The starting design is an 82-residue minibinder that lies against a bacterial glyoxalase/fosfomycin resistance/dioxygenase domain-containing protein, mainly through its first helix and fourth strand.

Target: MKLTPNMMVENVNSTLEYYTAQLGFELVMAVPQDSREVLFEFNRERPLVYAMVKKDGAELMFQTRESLMEDVPAFTGQSIGSSVTFYMETDDLDGIFQKLGPSVDVVKKPETTWYGMREFYIRDLNGYILGFGQRA

Starting design: SDAQLRELREAAASVREQIEEKFGALEDVEIVTNPGSEDDGEPPSISLEMTVPDGSTVFVSIWMSRRDRIRLRPYYRAPEDR

Predicted structure:
């Protein structure tokens, strides 16, 4: 079994820009609003309804509120963002942190925990909490 | 309907070509067509499962929405057993 989060977002283009520019994710595939083709390159001028990104072993999907509500009506009335964290182990925690732009919302700065993990946490543009960890 | 299925088959062919252009010749293709049912209100759909040369799988679900528009959901899966 494999888990791939499909995260409801307000805007896929801005979310994709954030994850690629700030966190080093790569676009895998996207679907534009007209839903007639699969795109492999990010074009800011084309509104997207869905995107899949990856970084190393981490894979995430983003889908607009309207599109996701059509697919899964149970999301009607759900707020976007936090009630879960996404925790990612990495072998280059300080490199990821060092590359973050000054506008990134760092919820918890890098520090080594009592259980031997170097960790930091951010809140993304949609309010999702991302944790990063590396064995110290 | 037959017209919807024709439109879905055209979309599926186009998507398959895009995947082959991006990833190279497919090692395997599985296509499942659901013609739907007007009596049961089930819209038609096509699912593609494509194995690309590095052993990854690309899934694409294509279906008709309530507005009679094509909807498309791709999904990529790297080989997990590595």
């Amino acid at each position: 079994m494999k888990l791939t989060p499909n995260m409801m977002v307000e805007n896929v283009n801005s979310t994709l820009e954030y994850y690629t520019a700030q966190l080093g994710f790569e676009l895998v595939m996207a679907v534009p609003q007209d839903s007639r083709e699969v795109l492999f390159e990010f074009n800011r001028e084309r509104p997207l309804v869905y995107a899949m990104v990856k970084k190393d072993g981490a894979e995430l999907m983003f889908q607009t509120r309207e599109s996701l509500m059509e697919d899964v009506p149970a999301f009607t009335g759900q707020s976007i963002g936090s009630s879960v964290t996404f925790y990612m182990e990495t072998d280059d925690l300080d490199g990821i942190f060092q590359k973050l732009g000054p506008s990134v919302d760092v919820v918890k700065k890098p520090e080594t925990t009592w259980y031997g993990m170097r960790e930091f946490y951010i809140r993304d543009l949609n309010g999702y909490i991302l944790g990063f960890g590396q064995r110290a | 309907s037959d017209a919807q299925l024709r439109e879905l088959r055209e979309a599926a062919a186009s998507v398959r070509e895009q995947i082959e252009e991006k990833f190279g010749a497919l090692e395997d293709v599985e296509i499942v067509t659901n013609p739907g049912s007007e009596d049961d209100g089930e819209p038609p759909s096509i699912s593609l499962e494509m194995t690309v040369p590095d052993g990854s799988t690309v899934f694409v679900s294509i279906w008709m929405s309530r507005r009679d528009r094509i909807r498309l959901r791709p999904y990529y899966r790297a080989p997990e057993d590595r």

On the binder's helix, Glu7 forms a salt bridge with target Arg36, Gln18 meets target Glu37 and Val38, and Ile19, Lys22 and Phe23 gather around target Phe40. The strand runs from Ile70, beside target Arg36, to Tyr76, beside target Val28, with Arg71 reaching a short target helix.

All structures and binding effects here are computed, not measured. Each design is made from, and compared with, the best one so far, called the baseline.

What does R67K do in a binder loop?

Result: The predicted effect is neutral, and the baseline stays. Neither arginine nor lysine holds a steady contact with the target, and the positive charge is preserved. Binder Leu72 loses touch with target Arg36 at no apparent cost.

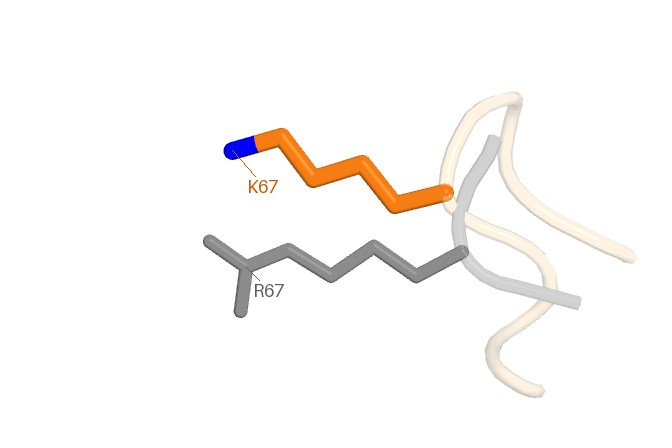
Close-up of R67K, with the old side chain gray and the new one orange; target residues, blue in these views, are too distant to appear. These views use one predicted model apiece and draw its polar contacts as dashes; the text goes by what most predictions agree on, which may be fewer bonds.

How does K22H+F23Y fare on the first helix?

Result: This is a better predicted binder and becomes the baseline. Both positions lie against target Phe40 before and after. Histidine brings another ring to that aromatic side chain, while tyrosine keeps a ring and adds a hydroxyl. Ring contacts may be the benefit, but neither substitution can be credited alone.

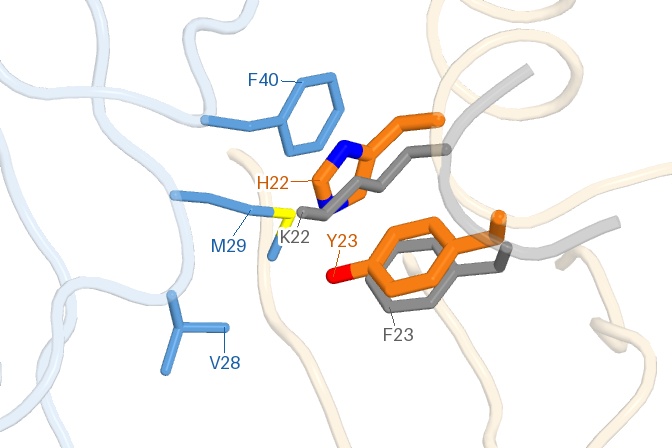
K22H+F23Y with target Val28, Met29 and Phe40.

What happens with I19Y+T33I+L72I, spread across the helix and two strands?

Result: The design comes out behind in the prediction and is set aside. Binder Tyr19 reaches target Val38 as well as Phe40, and position 33 stays off the interface. Ile72 keeps target Arg36 but trades Val31 and Glu37 for Val38, and binder Pro74 also loses Val31. Either enlarged or reshaped side chain could be disturbing the fit.

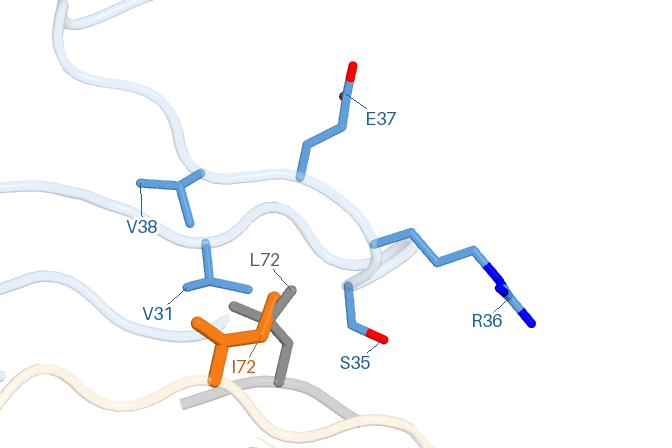
L72I with target Val31, Ser35, Arg36, Glu37 and Val38.

What follows from R71L on the fourth strand?

Result: It underperforms badly in silico, so Arg71 stays. The arginine hydrogen-bonds to target Ser67 and forms salt bridges with Glu70 and Asp71. Leucine can do neither and only grazes Glu70. This acidic patch appears to need a positive partner, and new contacts elsewhere do not compensate.

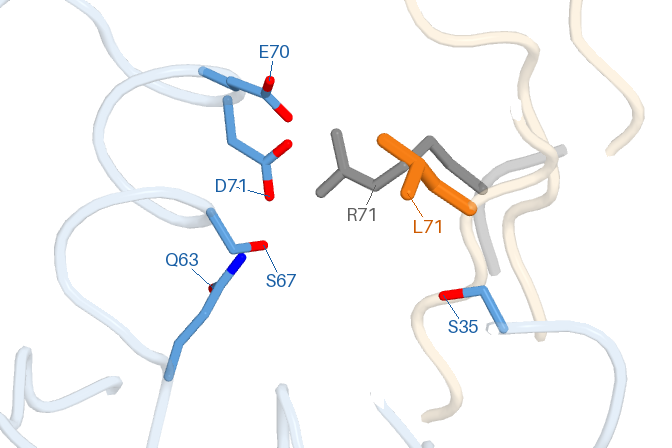
R71L with target Ser67, Glu70 and Asp71.

How does I70V+L72I compare, on the same strand?

Result: The prediction is essentially level, leaving the baseline in place. Binder Val70 stays against target Arg36 and gains a backbone hydrogen bond to Ser35. Ile72 touches Ser35 and Arg36 but gives up Val31 and Glu37. These similar hydrophobic side chains seem tolerable together, which makes L72I a less likely cause of the earlier setback.

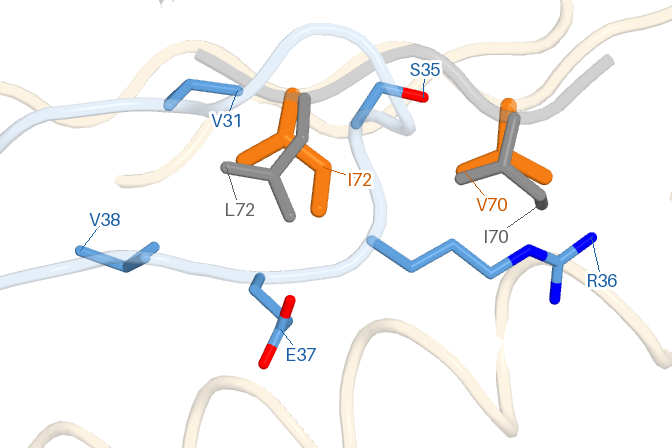
I70V+L72I with target Val31, Ser35, Arg36 and Glu37.

What comes of R67K+Y76L+A78R, in and around the fourth strand?

Result: The design is superior by the score, and all three substitutions enter the baseline. Binder Lys67 remains away from the target, and Leu76 keeps the tyrosine's contact with target Val28. Where Ala78 had no steady contact, arginine forms a salt bridge with target Glu59 and a hydrogen bond to the Asp56 backbone, despite the like charge of target Lys2 nearby. That anchor is a plausible source of the gain, though it is not tested alone.

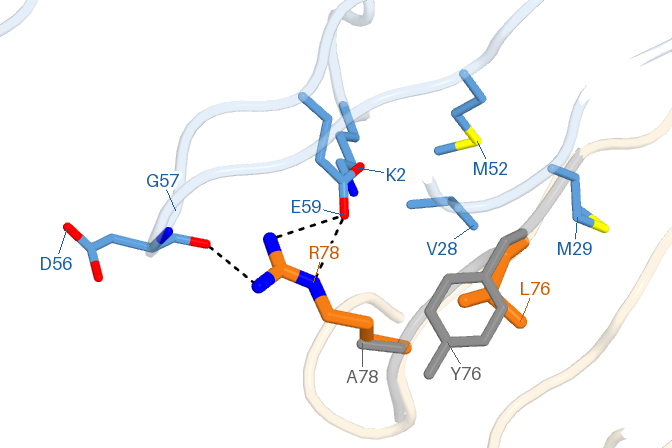
Y76L+A78R with target Lys2, Val28, Asp56 and Glu59.

What does I19Y do by itself on the first helix?

Result: It gives a poorer predicted binder and is not kept. Tyrosine adds target Val38 to the isoleucine's contact with Phe40, but binder Tyr23 loses Phe40 and binder Val58 loses target Met29. The larger ring may crowd its neighbors out of position.

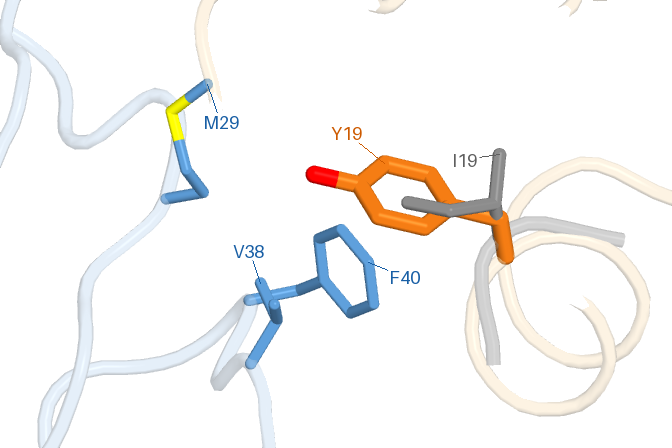
I19Y with target Met29, Val38 and Phe40.

And how does R71K fare on the fourth strand?

Result: The predicted effect is positive, and Lys71 joins the baseline. Lysine preserves the salt bridges with target Glu70 and Asp71 and the hydrogen bond to Ser67, while also bonding to that serine's backbone. Elsewhere, binder Ser65 gains a hydrogen bond to target Glu70 and binder Val15 meets target Val38. Unlike leucine, lysine retains the charge, and its smaller tip may fit the patch more closely than arginine's.

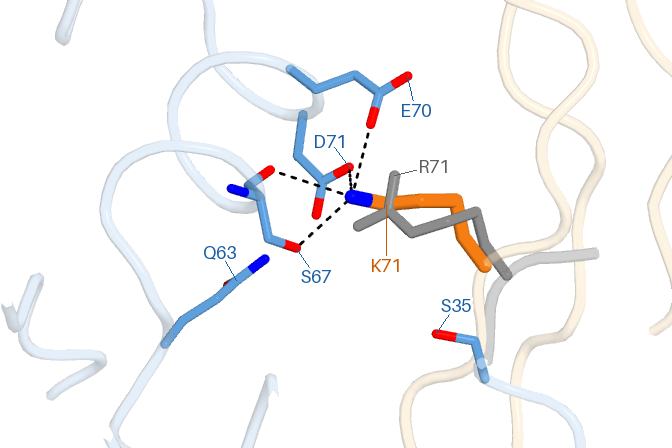
R71K with target Ser67, Glu70 and Asp71.

What is the effect of T57I+V58A+D68G on the third and fourth strands?

Result: The score hardly moves, and the baseline holds. Binder positions 57 and 68 have no steady target contact in either form. Alanine at 58 loses the valine's contact with target Met29, so that contact seems dispensable, at least in this combination.

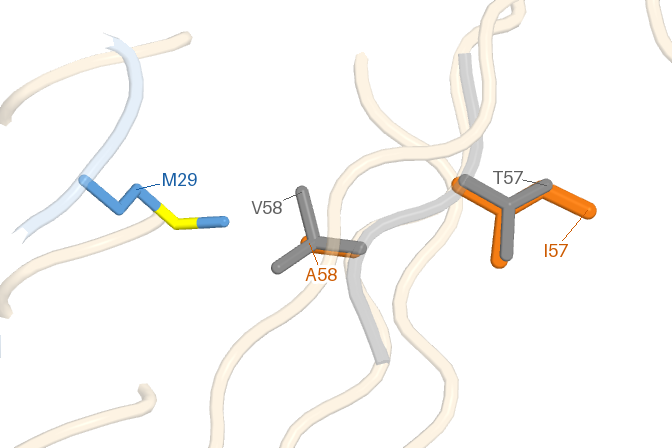
T57I+V58A with target Met29.

What does I19Y do now that the baseline carries Lys71?

Result: It is inferior by the score, and Ile19 remains. The tyrosine again spans target Val38 and Phe40. Binder Val58 loses target Met29, and binder Tyr75 loses both its hydrogen bond and its close fit to target Thr4. Extra bulk on the helix may shift how the strand sits.

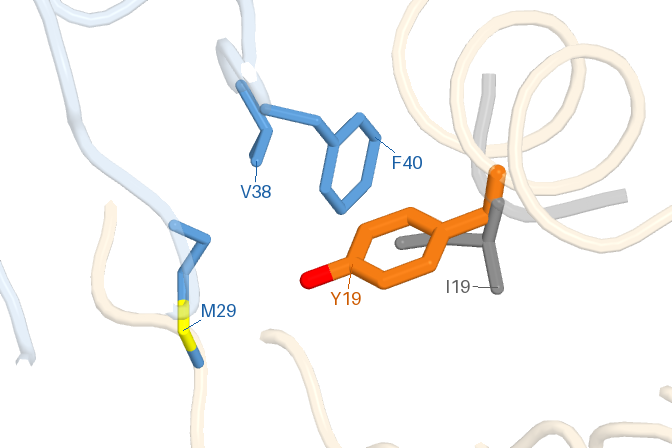
I19Y with target Met29, Val38 and Phe40.

How does S14R+I70V+L72E turn out, on the helix and fourth strand?

Result: It falls far behind in the prediction and is dropped. Binder Arg14 bonds to the backbone of target Arg36, which serine only brushed. Val70 and Glu72 both lose target Ser35, although Glu72 keeps the leucine's other partners and bonds to the Glu37 backbone. Placing an acid beside hydrophobic Val31 and acidic Glu37 is probably costly, but Arg14 also brings a like charge toward Arg36, so the cause is unresolved.

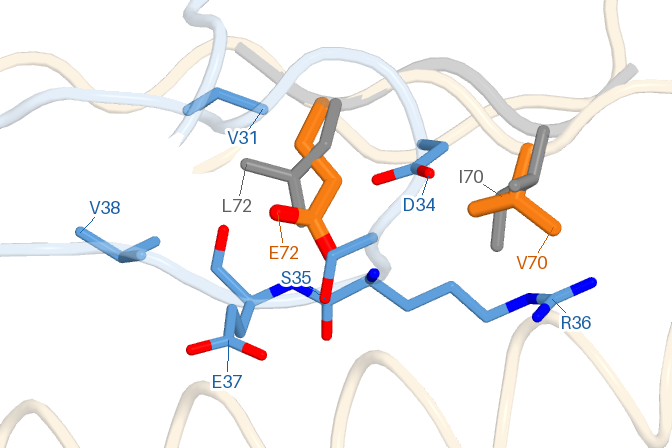
I70V+L72E with target Val31, Ser35, Arg36 and Glu37.

What about I19Y+F59Y, on the helix and third strand?

Result: The pair underperforms in silico and is not adopted. Binder position 59 has no steady target contact with either ring. Tyr19 touches target Val38 and Phe40, while binder Val58 and Tyr75 lose target Met29 and Thr4, respectively. This resembles I19Y alone, suggesting that F59Y adds little.

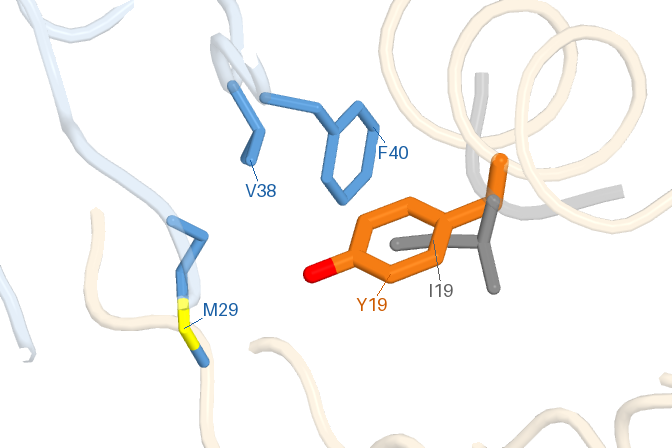
I19Y from I19Y+F59Y, with target Met29, Val38 and Phe40.

Where does I19Y+T51L, on the helix and second strand, land?

Result: It is a much poorer predicted binder, so the baseline stands. Tyr19 makes its usual contacts, binder Tyr23 loses target Phe40, Val58 loses target Met29, and Tyr75 loses its hydrogen bond to target Thr4. Neither threonine nor leucine at binder position 51 steadily touches the target, and the contacts do not explain why this drop is larger.

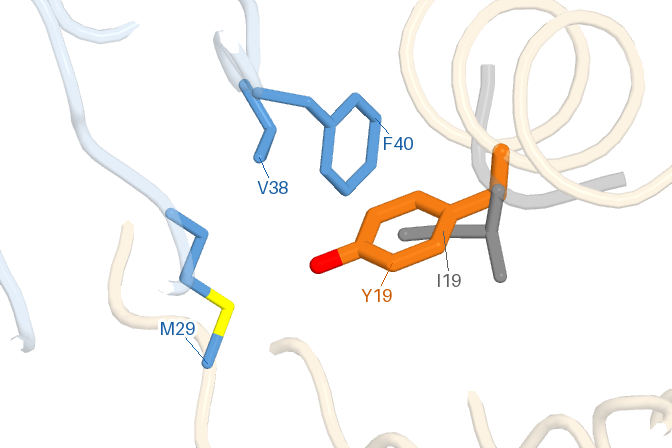
I19Y from I19Y+T51L, with target Met29, Val38 and Phe40.

How does I19V+R69Q+L76N perform, on the helix and fourth strand?

Result: The predicted effect is negative, and none is carried forward. The shorter Val19 scarcely reaches target Phe40. Neutral Gln69 loses the arginine's salt bridge with target Glu70, and Asn76 sets a polar amide where leucine met hydrophobic target Val28. Each could contribute to the decline.

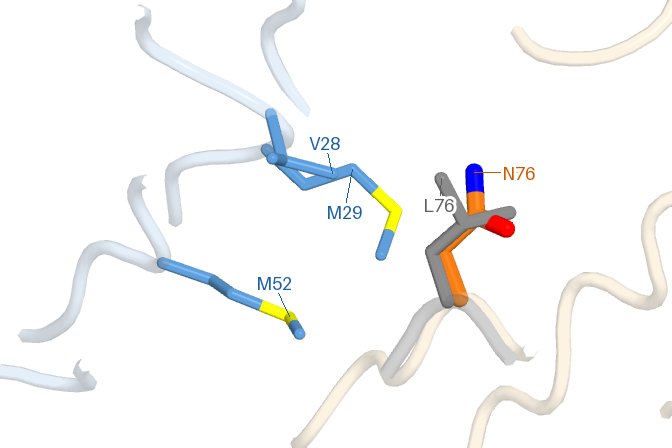
L76N with target Val28, Met29 and Met52.

What happens with S14E+Q18Y on the first helix?

Result: The design is markedly inferior by the score and is discarded. Binder Glu14 turns a glancing contact with target Arg36 into a salt bridge. Tyr18 stays against target Glu37 but loses the glutamine's hydrogen bond to the Val38 backbone, and binder Val15 loses Val38 too. The lost bond and added bulk may outweigh the new charge pair, although the substitutions are not separated.

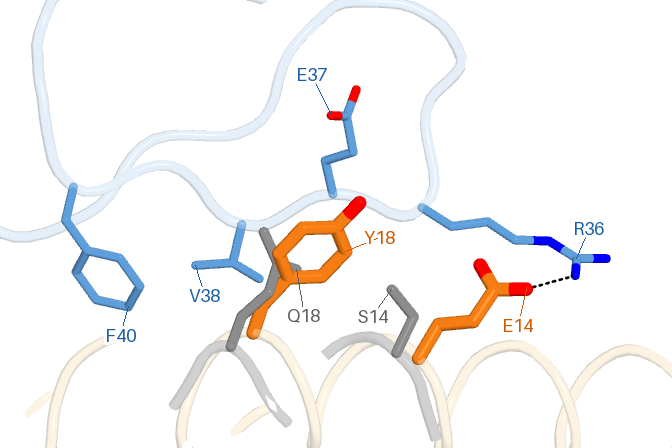
S14E+Q18Y with target Arg36, Glu37, Val38 and Phe40.

What does Y23M+K71L do on the helix and fourth strand?

Result: It comes out well behind in the prediction, and the baseline is unchanged. Binder Met23 still touches target Phe40. Leu71 rests against target Glu70 but forfeits the lysine's salt bridges and hydrogen bonds, even as binder Arg73 picks up target Asp71. Given the earlier R71L result, the missing charge is the likelier cause.

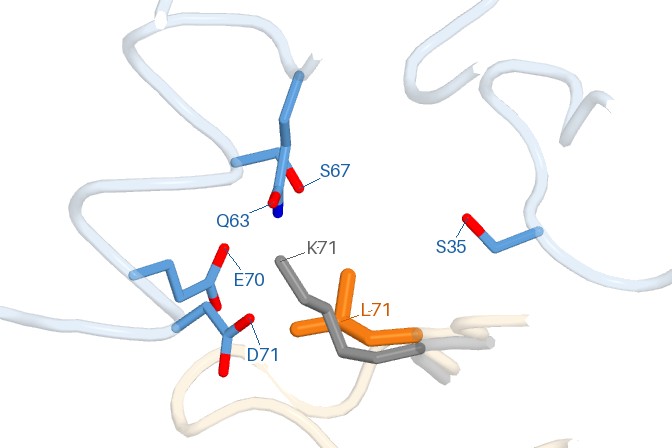
K71L with target Ser67, Glu70 and Asp71.

How does P74S fare on the fourth strand?

Result: The predicted effect is strongly negative, so Pro74 stays. Proline nestles among target Met29, Val31, Val38 and Tyr50. Serine keeps the backbone hydrogen bond to Tyr50 and the contact with Met29, but loses the rest of that hydrophobic fit. The ring probably matters for filling this site, and perhaps for stiffening the backbone.

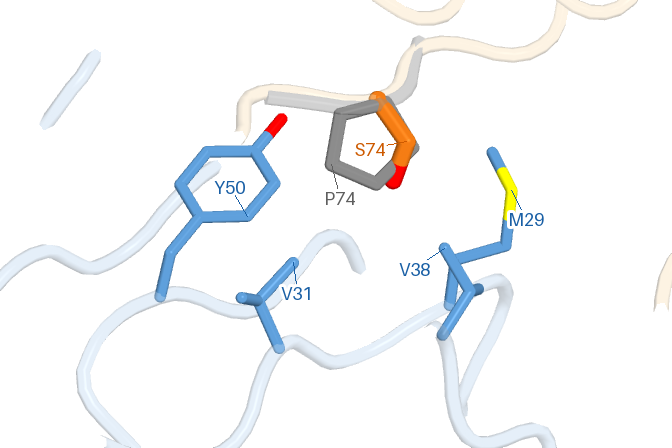
P74S with target Met29, Val31, Val38 and Tyr50.

The best design overall carries K22H+F23Y+R67K+R71K+Y76L+A78R. It is a far better predicted binder than the start, and its interface is modelled with confidence.

Final design: SDAQLRELREAAASVREQIEEHYGALEDVEIVTNPGSEDDGEPPSISLEMTVPDGSTVFVSIWMSRKDRIKLRPYLRRPEDR

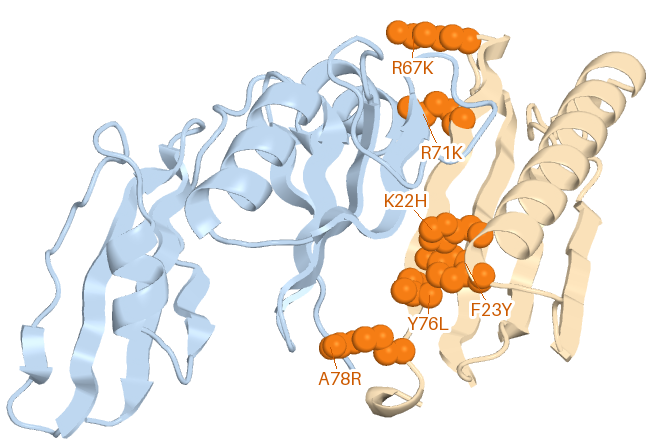
The whole final complex, with the target pale blue, the binder pale orange and side chains that differ from the start as orange spheres.

Against this target, the predictions favor a positive side chain at binder position 71, lysine ahead of arginine, facing target Ser67, Glu70 and Asp71. They favor proline at 74, in the hydrophobic site around target Val31 and Tyr50. At 19 they prefer isoleucine against target Phe40: every design with tyrosine there falls behind, despite its extra reach.

Evidence from combined substitutions is less certain. It supports rings at binder positions 22 and 23 around target Phe40, a hydrophobic residue at 76 against target Val28, and arginine at 78 toward target Glu59. It also favors keeping Gln18 for its bond to the target backbone, Arg69 near target Glu70, and aliphatic side chains at 70 and 72.

The changes to avoid, by these predictions, are removing the charge at 71, replacing the ring at 74 with a small polar group and adding bulk at 19. An acid at 72 and a large ring at 18 are also suspect. A new contact seems to help only when the surrounding fit survives it.